User: The target is a DUF1330 domain-containing protein from Bacteria, possibly one domain of a longer chain.
Target sequence: MGQVNKDKAALAAMAAGDLGEPVVMLNLLRYREAAGDGAGVDGLTGREAYEAYGRAFAKLHPRFGGEPVWMGRALNSIIGDEEWDVVMLVRYPARRQFVDMMRDPEYLAIAPIRAAALADSRLIEMTQLLPKA
The binder is a 72-residue minibinder.
Starting binder sequence: SISFDPKNPGEYLWDLVLNIAPRITDKEKPLSPAEREKARKDTAGLLAVLKKTKGEDSSSYRIVDFALRRLQ

Modelled complex:
């Protein structure tokens, strides 16, 4: 069973922290072969459904303040048995902006498309330990 | 697809990252010649705006510059 929906308790814990602190969010994505039912993407592949989500997100995201800082196609798992298609890092200037996005009614309206597109995912809050190059 | 608008560059930035850039060297779903030409022009426009607003050392500029080099 893939993990494609937010953990409400984890989001609440994030929201209880310092809302002004910058964060970087790690996204790990694995596409379904066929998109799930019920989100208006029936008949699409998982990747095609994620592209539909991505276009909807692009129209909304400018107001949330996130900045894409790195993206890569995952190729081989040299250690471990997890397999991913995409790794993406997104910086938010403040934790508040990410929390507000995850609770925003317009984002909540498109989130089911993302859930239908993915077989599994991770969305992990991070703090920077070393300066970027 | 989303077109570059200098008054709203973030919209195209996200479409580039999420949908266009993964297709630049993609054998499964490559950009058509028309899509590639449009992306090249739009990405060049975005790069110029980011150079002015964010500077060449910004993450956004470097990502878009890398994508533009791959589109050419």
């Amino acid at each position: 069973m893939g993990q494609v929906n937010k953990d409400k308790a984890a989001l609440a814990a994030m929201a209880a922290g310092d809302l002004g602190e910058p964060v970087v969010m790690l996204n790990l994505l694995r596409y379904r072969e066929a998109a799930g039912d019920g989100a208006g993407v029936d008949g699409l592949t998982g990747r095609e459904a994620y592209e539909a989500y991505g276009r909807a997100f692009a129209k909304l995201h400018p107001r949330f303040g996130g900045e894409p800082v790195w993206m890569g196609r995952a190729l081989n798992s040299i250690i471990g048995d997890e397999e991913w298609d995409v790794v993406m890092l997104v910086r938010y200037p403040a934790r508040r902006q990410f929390v507000d996005m995850m609770r925003d009614p317009e984002y909540l309206a498109i989130a089911p498309i993302r859930a239908a597109a993915l077989a599994d995912s991770r969305l992990i809050e991070m703090t920077q330990l070393l300066p970027k190059a | 697809s989303i077109s570059f608008d200098p008054k709203n560059p973030g919209e195209y930035l996200w479409d580039l990252v999420l949908n266009i850039a993964p297709r630049i060297t993609d054998k499964e779903k490559p950009l058509s010649p028309a899509e590639r030409e449009k992306a090249r022009k739009d990405t060049a426009g975005l790069l110029a705006v980011l150079k002015k607003t964010k500077g060449e050392d910004s993450s956004s500029y470097r990502i878009v510059d890398f994508a533009l080099r791959r589109l050419q």
What does the site look like?

Reply: It mixes greasy and charged surface. Target helices supply Arg47, Tyr50, Glu51, Phe57, Ala58, Lys59 and His61; strands supply Glu67, Pro68, Val69, Met71, Arg73 and Met88; Lys132 sits in a loop. The binder's helix 1 covers most of this, with help from helix 3 and the loop after helix 1. Structures and outcomes alike are computed: a structure prediction model judges how convincing each interface looks, and no lab measures binding.

User: Take L13Y + P22Q + D15Q in helix 1, plus K29N in the loop. How does that mutant do?

Reply: It is a poorer predicted binder, so the start remains the best design so far. Tyr13 still packs on the target's Pro68 and hydrogen-bonds to its backbone. Gln22 keeps the backbone hydrogen bond to Arg73 and adds Tyr31 and Met71. Residue 15 stays loosely placed near Arg55 and Ala58. Asn29, however, has only a hydrogen bond to Glu51 where Lys29 had a salt bridge, and the binder's Ser60 loses its backbone hydrogen bond to Glu67. Losing a charge pair may contribute, but the four edits can't be separated.

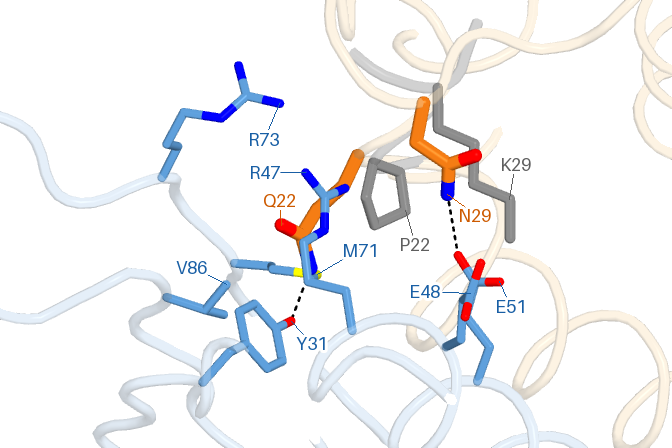
P22Q and K29N near the target's Arg47, Glu51, Met71 and Arg73, with the old side chains gray, the new ones orange and the target's residues blue. These views use one predicted model apiece and draw its polar contacts as dashes; only those that persist from model to model count as bonds in the text.

User: And D26S in the loop with I63V in helix 3?

Reply: Predicted to be tolerated: the mutant ranks about level, and the start is kept. Asp26 has a salt bridge with the target's Arg47, which Ser26 gives up. Val63 packs on Pro68 and Val69 just as Ile63 does, probably because both side chains are greasy and similar in size. The binder's Ser59 also gains hydrogen bonds to Glu67 and to the backbone of Pro68, which may offset the lost charge pair.

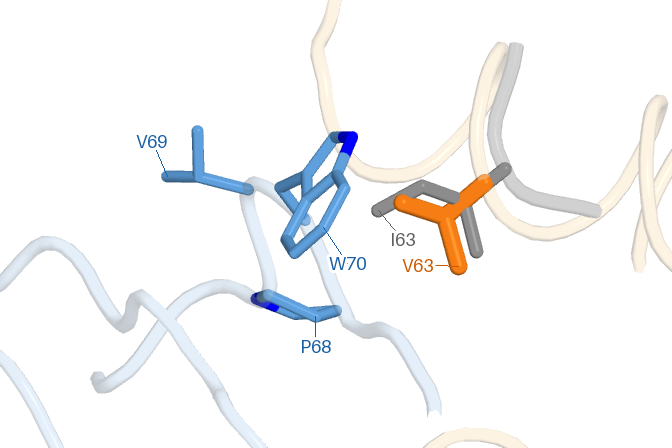
I63V beside the target's Pro68, Val69 and Trp70.

User: What about E11V + W14M, both in helix 1?

Reply: This mutant is a better predicted binder and becomes the best design so far. Glu11 packs only on the target's Lys59, while Val11 reaches Ala58, Lys59 and Pro62. Met14 keeps Phe57, Ala58, His61 and Pro68 but gives up Trp14's hydrogen bond to His61 and its packing on Gly66, Glu67 and Val90. So one position gains contacts and the other loses them. A small greasy side chain plausibly suits Ala58 and Pro62, though the edits aren't tested apart.

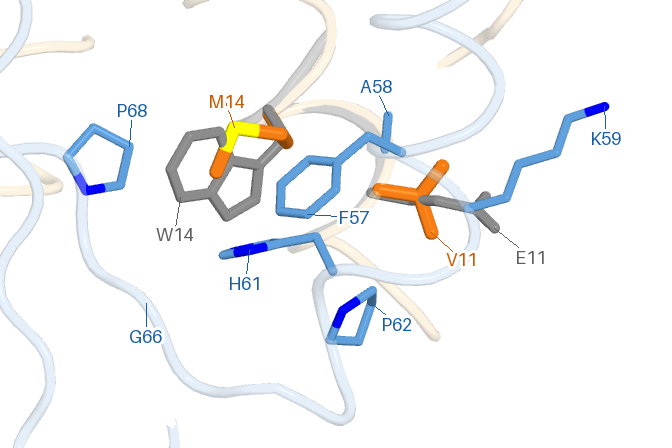
W14M and E11V beside the target's Phe57, Ala58, Lys59, His61, Pro62 and Pro68.

User: Next, I2V near the start of the chain, with D26Y, E28R and K29L in the loop.

Reply: The combination is predicted to be badly damaging, and the best design so far stands. Before the edits, Ile2 packs on the target's Arg55, Asp26 and Glu28 pair with Arg47, and Lys29 pairs with Glu51. The mutant isn't placed reliably on the target, so its new contacts can't be read. One likely problem is charge: Arg28 would face Arg47 with the same sign.

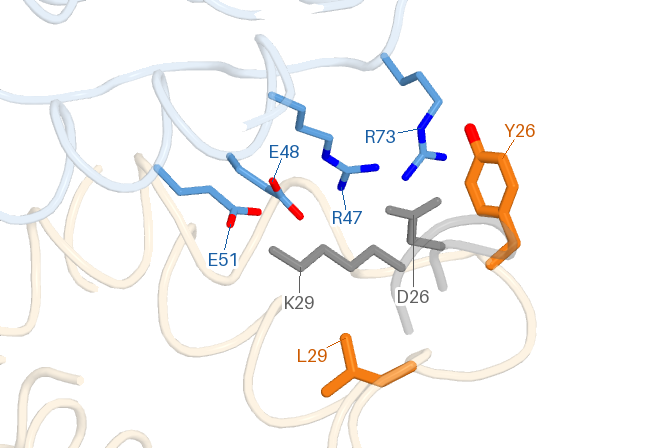
K29L and D26Y laid onto the earlier design's pose, near the target's Arg47, Glu48, Glu51 and Arg73.

User: Then I2V + S59T, the second edit being in helix 3?

Reply: A poorer predicted binder; nothing is carried forward. Val2 still packs on the target's Arg55. Ser59 packs on Glu67 and hydrogen-bonds to Lys132; Thr59 keeps Glu67 and adds Val69 but drops the Lys132 bond. That lost polar contact may matter, as may the smaller side chain at position 2.

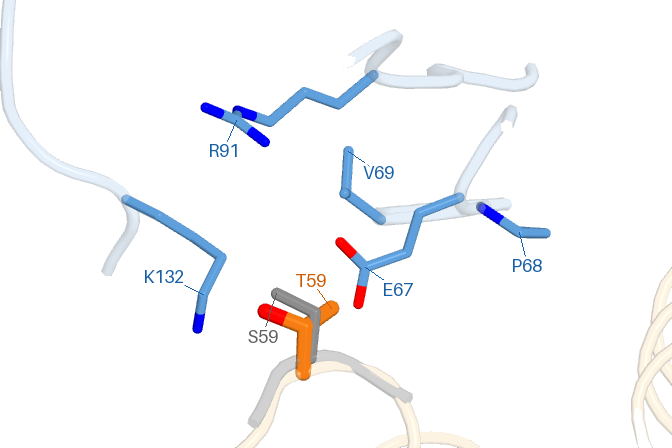
S59T near the target's Glu67, Pro68, Val69 and Lys132.

User: D15E in helix 1, with D57S in the loop before helix 3?

Reply: There is little predicted change, and the best design so far stays. Residue 15 sits loosely near the target's Arg55 and Ala58 either way, as might be expected when the charge is kept. Asp57 is only marginally near Lys132, and Ser57 has no steady contact at all.

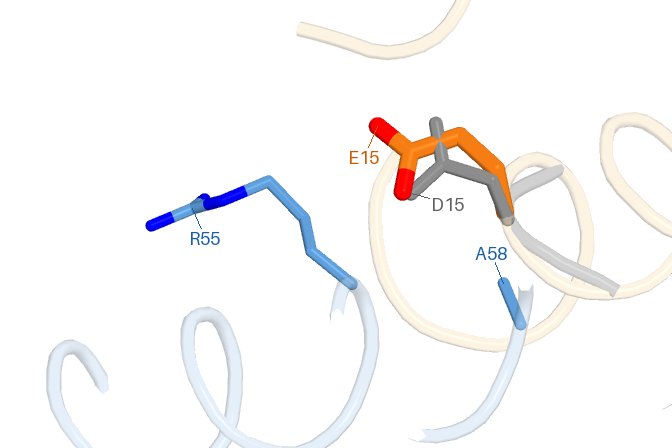
D15E near the target's Arg55 and Ala58.

User: P22V + D57A?

Reply: That pair is predicted to be damaging, so it is dropped. Pro22 packs on the target's Met71 and makes a backbone hydrogen bond to Arg73; Val22 keeps only the hydrogen bond. Ala57 loses the slight approach to Lys132, while the binder's Leu18 gains packing on Phe57. The lost Met71 packing is a possible cause, but the edits come together.

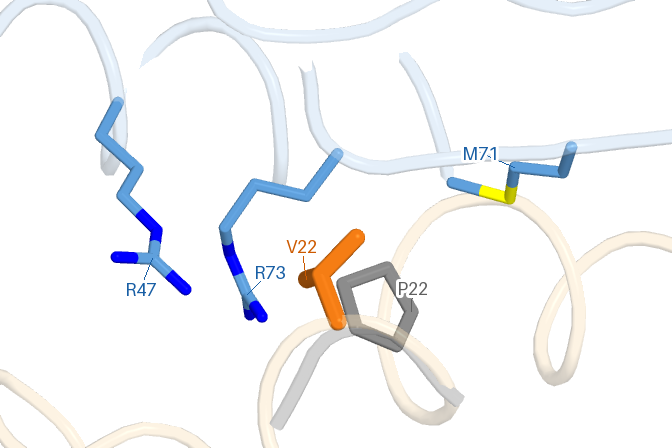
P22V near the target's Arg47, Met71 and Arg73.

User: Now R23Y, late in helix 1, with S59L in helix 3.

Reply: A far poorer predicted binder, so the best design so far is unchanged. Tyr23 actually gains: it packs on and hydrogen-bonds to the target's Arg47 and Glu51, which Arg23 only grazes. Leu59 packs on Val69 but loses Glu67 and the hydrogen bond to Lys132, as a greasy side chain must. Elsewhere, Asn19 loses its hydrogen bond to the backbone of Glu51, and Ile63 its packing on Pro68. These losses may outweigh the gains.

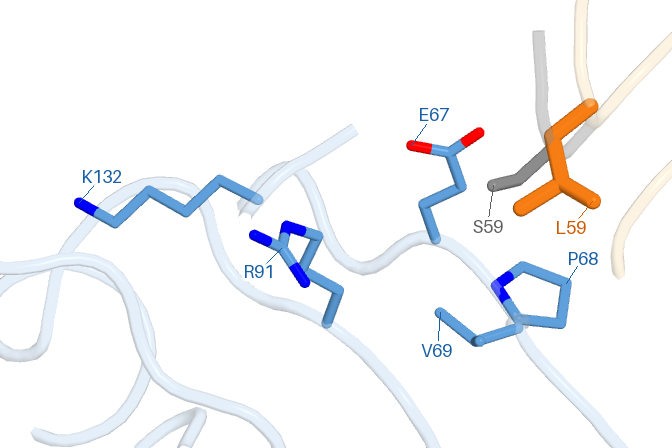
S59L near the target's Glu67, Pro68, Val69 and Lys132.

User: D15Y + K29L + S59P + V64T spans helix 1, the loop and helix 3. What happens there?

Reply: The mutant is a better predicted binder and is now the best design so far. Tyr15 packs on the target's Arg55, where Asp15 had only a loose approach. Leu29 trades the salt bridge with Glu51 for packing on Arg47, Glu48 and Glu51. Pro59 gives up the Lys132 hydrogen bond but packs on Glu67 and Val69; residue 64 touches nothing steadily before or after. Leu18 also gains Phe57, and Asn19 gains Gly54. Broader packing may explain the gain, with no single edit earning the credit.

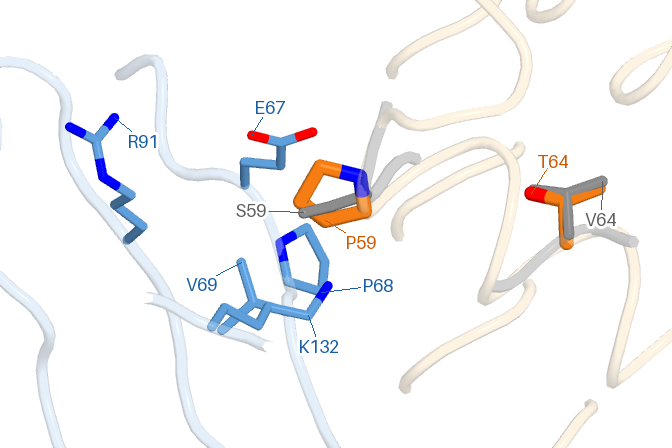
S59P and V64T near the target's Glu67, Pro68, Val69 and Lys132.

User: L18N in helix 1 with S60H in helix 3?

Reply: Predicted to be highly damaging; the best design so far stays. Leu18 packs on the target's Gly54, Phe57 and Met88, whereas Asn18 makes only glancing contact there. His60 packs on Glu67 but loses both Ser60's backbone hydrogen bond and its other hydrogen bond to that residue. Pro59's packing and the salt bridge between the binder's Glu28 and Arg47 go too. A polar side chain probably suits the greasy patch under position 18 poorly.

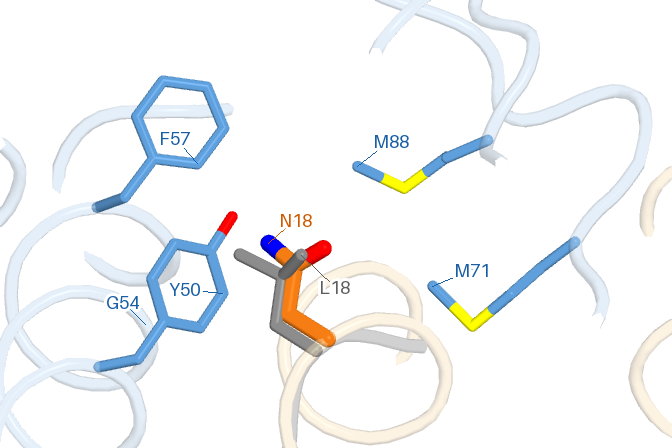
L18N near the target's Tyr50, Gly54, Phe57, Met71 and Met88.

User: Y15P + L18H, both in helix 1?

Reply: It ranks far lower, and neither edit is kept. Pro15 packs on the target's Ala58 instead of Arg55. His18 gains Tyr50 and Tyr53 and holds Gly54 and Met88, but loses Phe57. Ile2 and Val11 both let go of Lys59, and Val11 also leaves Pro62. Proline generally fits badly within a helix, which may be part of the trouble.

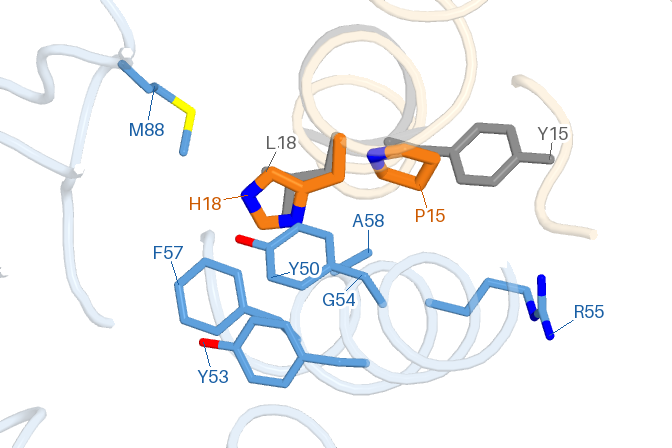
L18H and Y15P near the target's Tyr50, Tyr53, Arg55, Phe57, Ala58 and Met88.

User: Y15W, together with R62F in helix 3?

Reply: Again a far poorer predicted binder, leaving the best design so far in place. Trp15 packs on the target's Arg55 just as Tyr15 does. Phe62 removes an arginine that sits near the like-charged Lys132, yet makes no steady contact itself. Leu13 gains Pro68, while Asn19 loses Gly54 and Pro59 loses Glu67. These modest shifts don't explain so large a drop.

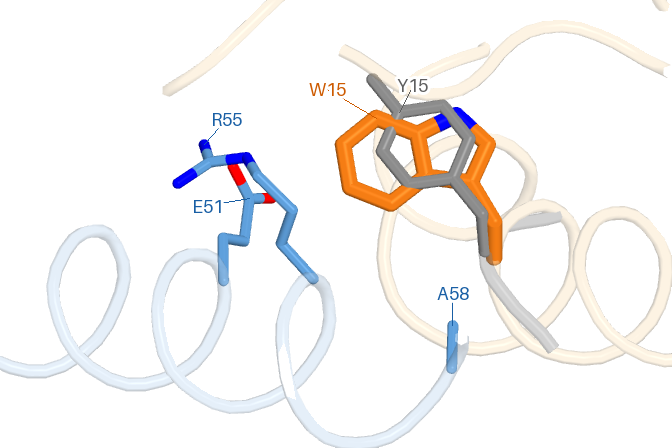
Y15W near the target's Glu51, Arg55 and Ala58.

User: V11L, V17R and P22D in helix 1, plus S60L in helix 3?

Reply: This set is predicted to be severely damaging, so all four edits are discarded. The current residues pack on the target's Ala58, Lys59 and Pro62 (Val11), Pro68 (Val17) and Met71 (Pro22), while Ser60 hydrogen-bonds to Glu67. The mutant has no trustworthy placement, so its contacts can't be compared. Putting charge at position 17, against greasy Pro68, is one plausible fault among several.

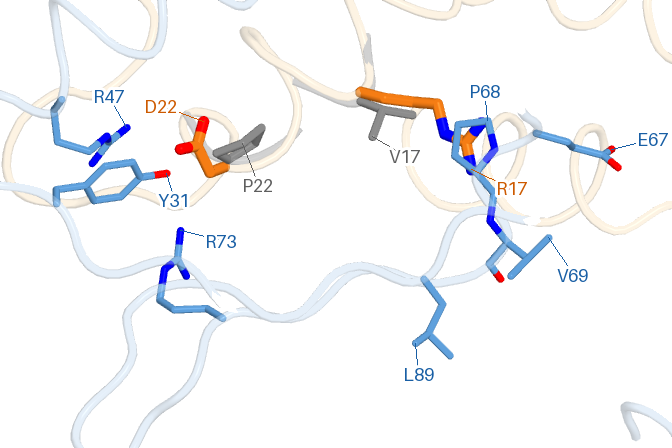
V17R and P22D laid onto the earlier design's pose, near the target's Arg47, Glu67, Pro68, Val69 and Arg73.

User: L18E + R23M in helix 1?

Reply: Far poorer by prediction, and not carried forward. Glu18 packs on and hydrogen-bonds to the target's Tyr50 but abandons Gly54, Phe57 and Met88. Met23 loses Arg23's salt bridge with Glu51, and the Glu28 pairing with Arg47 disappears as well. Charge beside Phe57 and Met88 is a likely mismatch, though the lost salt bridges could weigh just as much.

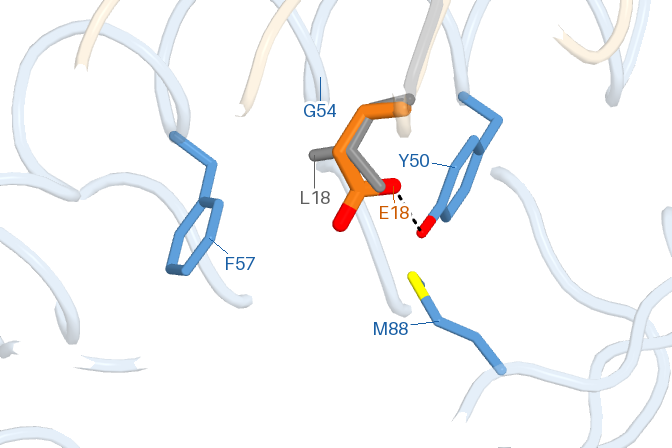
L18E near the target's Tyr50, Gly54, Phe57 and Met88.

User: E35Q + E37A, both in helix 2?

Reply: Predicted to be advantageous: this mutant is the best design so far. Neither position has a steady target contact before or after the edits, so the contacts don't explain the gain. The edits do remove two negative charges, but how that would help is unclear.

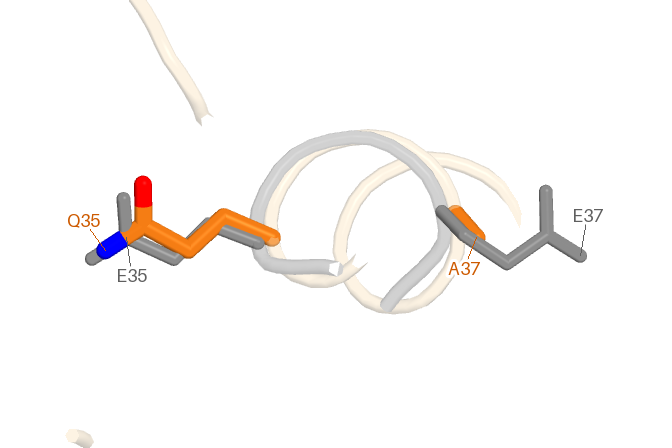
E35Q and E37A in helix 2, with no target residue close enough to be drawn.

User: V11L in helix 1, D26N and S58A in loops, and S60K in helix 3?

Reply: The prediction is much worse, and the best design so far holds. Leu11 keeps the target's Ala58 and Lys59 but loses Pro62. Asn26 swaps a salt bridge with Arg47 for a loose approach, though Thr25 gains a hydrogen bond to Arg73. Ala58 drops a marginal approach to Glu67, and Ile2 loses Lys59. Lys60 packs on Glu67 without Ser60's hydrogen bonds, so opposite charge alone may not replace them.

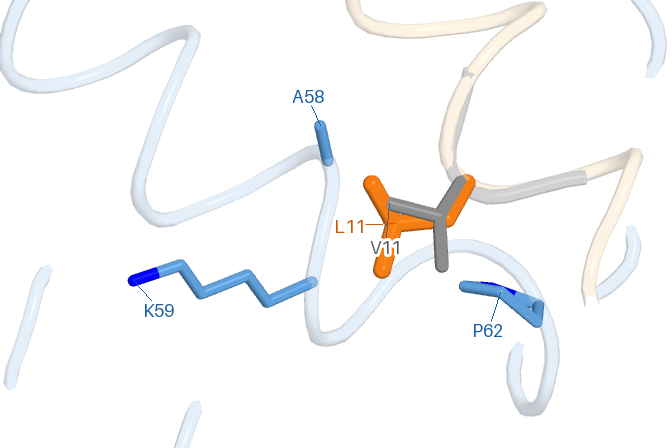
V11L near the target's Ala58, Lys59 and Pro62.

User: And L18Y + D26T?

Reply: A far poorer predicted binder; the best design so far is retained. Tyr18 keeps the target's Gly54, Phe57 and Met88 and even adds Tyr50 and Tyr53. Thr26, uncharged, loses the salt bridge with Arg47, though Glu28 gains a backbone hydrogen bond there. Asn19 swaps its bond to the backbone of Glu51 for one to Arg55, and Val11 loses Lys59. Tyrosine's extra bulk may disturb these neighbors.

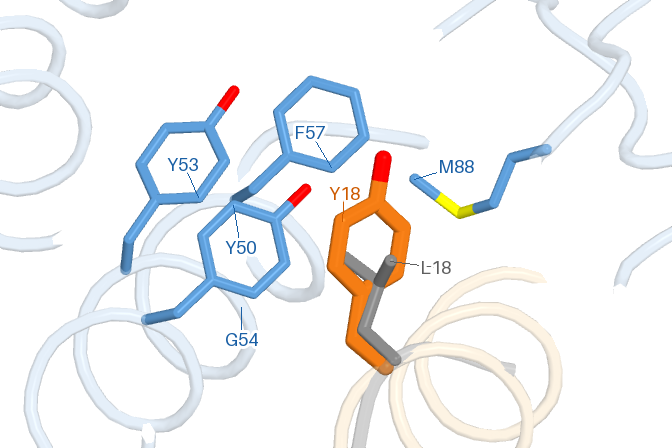
L18Y near the target's Tyr50, Tyr53, Gly54, Phe57 and Met88.

User: Which design ends up best, and how does it differ from the start?

Reply: The E35Q + E37A mutant, which also carries E11V, W14M, D15Y, K29L, S59P and V64T. It is a far better predicted binder than the start.
Final binder sequence: SISFDPKNPGVYLMYLVLNIAPRITDKELPLSPAQRAKARKDTAGLLAVLKKTKGEDSPSYRITDFALRRLQ

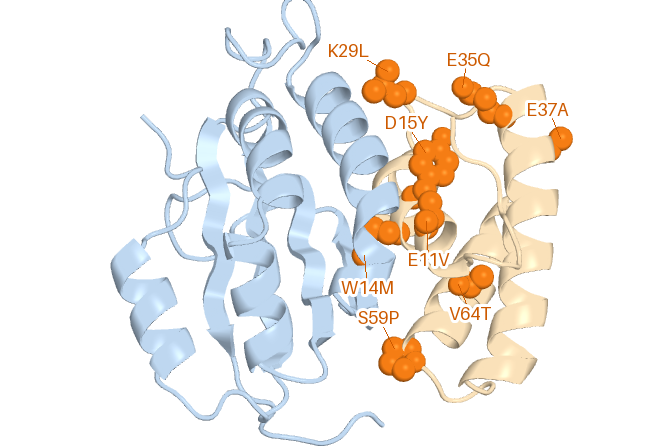
The whole final complex, target pale blue and binder pale orange, with side chains that differ from the start as orange spheres.

User: So what does this target want from a binder?

Reply: The predictions favor a mostly greasy helix 1. Leu18 is the clearest case: Asn, His, Glu and Tyr all rank far lower there, though always alongside another edit. Keep Leu18 on Gly54, Phe57 and Met88, and Val11 on Ala58, Lys59 and Pro62; both sets with Leu11 do badly. Met14 and Val17 supply further greasy packing, and Tyr15 suits Arg55 in the best design, while the sets with Pro15 or Trp15 fall far behind.

Around that core, polar contacts need matching partners. Small Ser60 hydrogen-bonds to Glu67, and every set replacing it with His, Leu or Lys ranks far lower. Asn19 holds the backbone of Glu51, and Arg23 pairs with Glu51. Asp26 pairs with Arg47, but its role is less certain, since D26S is tolerated in the early design. Pro22 is worth keeping, as all three sets that change it do worse.

At position 59, Pro appears in a better set, and Thr and Leu in poorer ones. Leu29 appears in both a better and a far poorer set, so its value depends on its company. Avoid polar or oversized side chains at 18, and be wary of adding positive charge near Arg47. Since most edits come in groups, these are leanings of the predictions, not proven rules.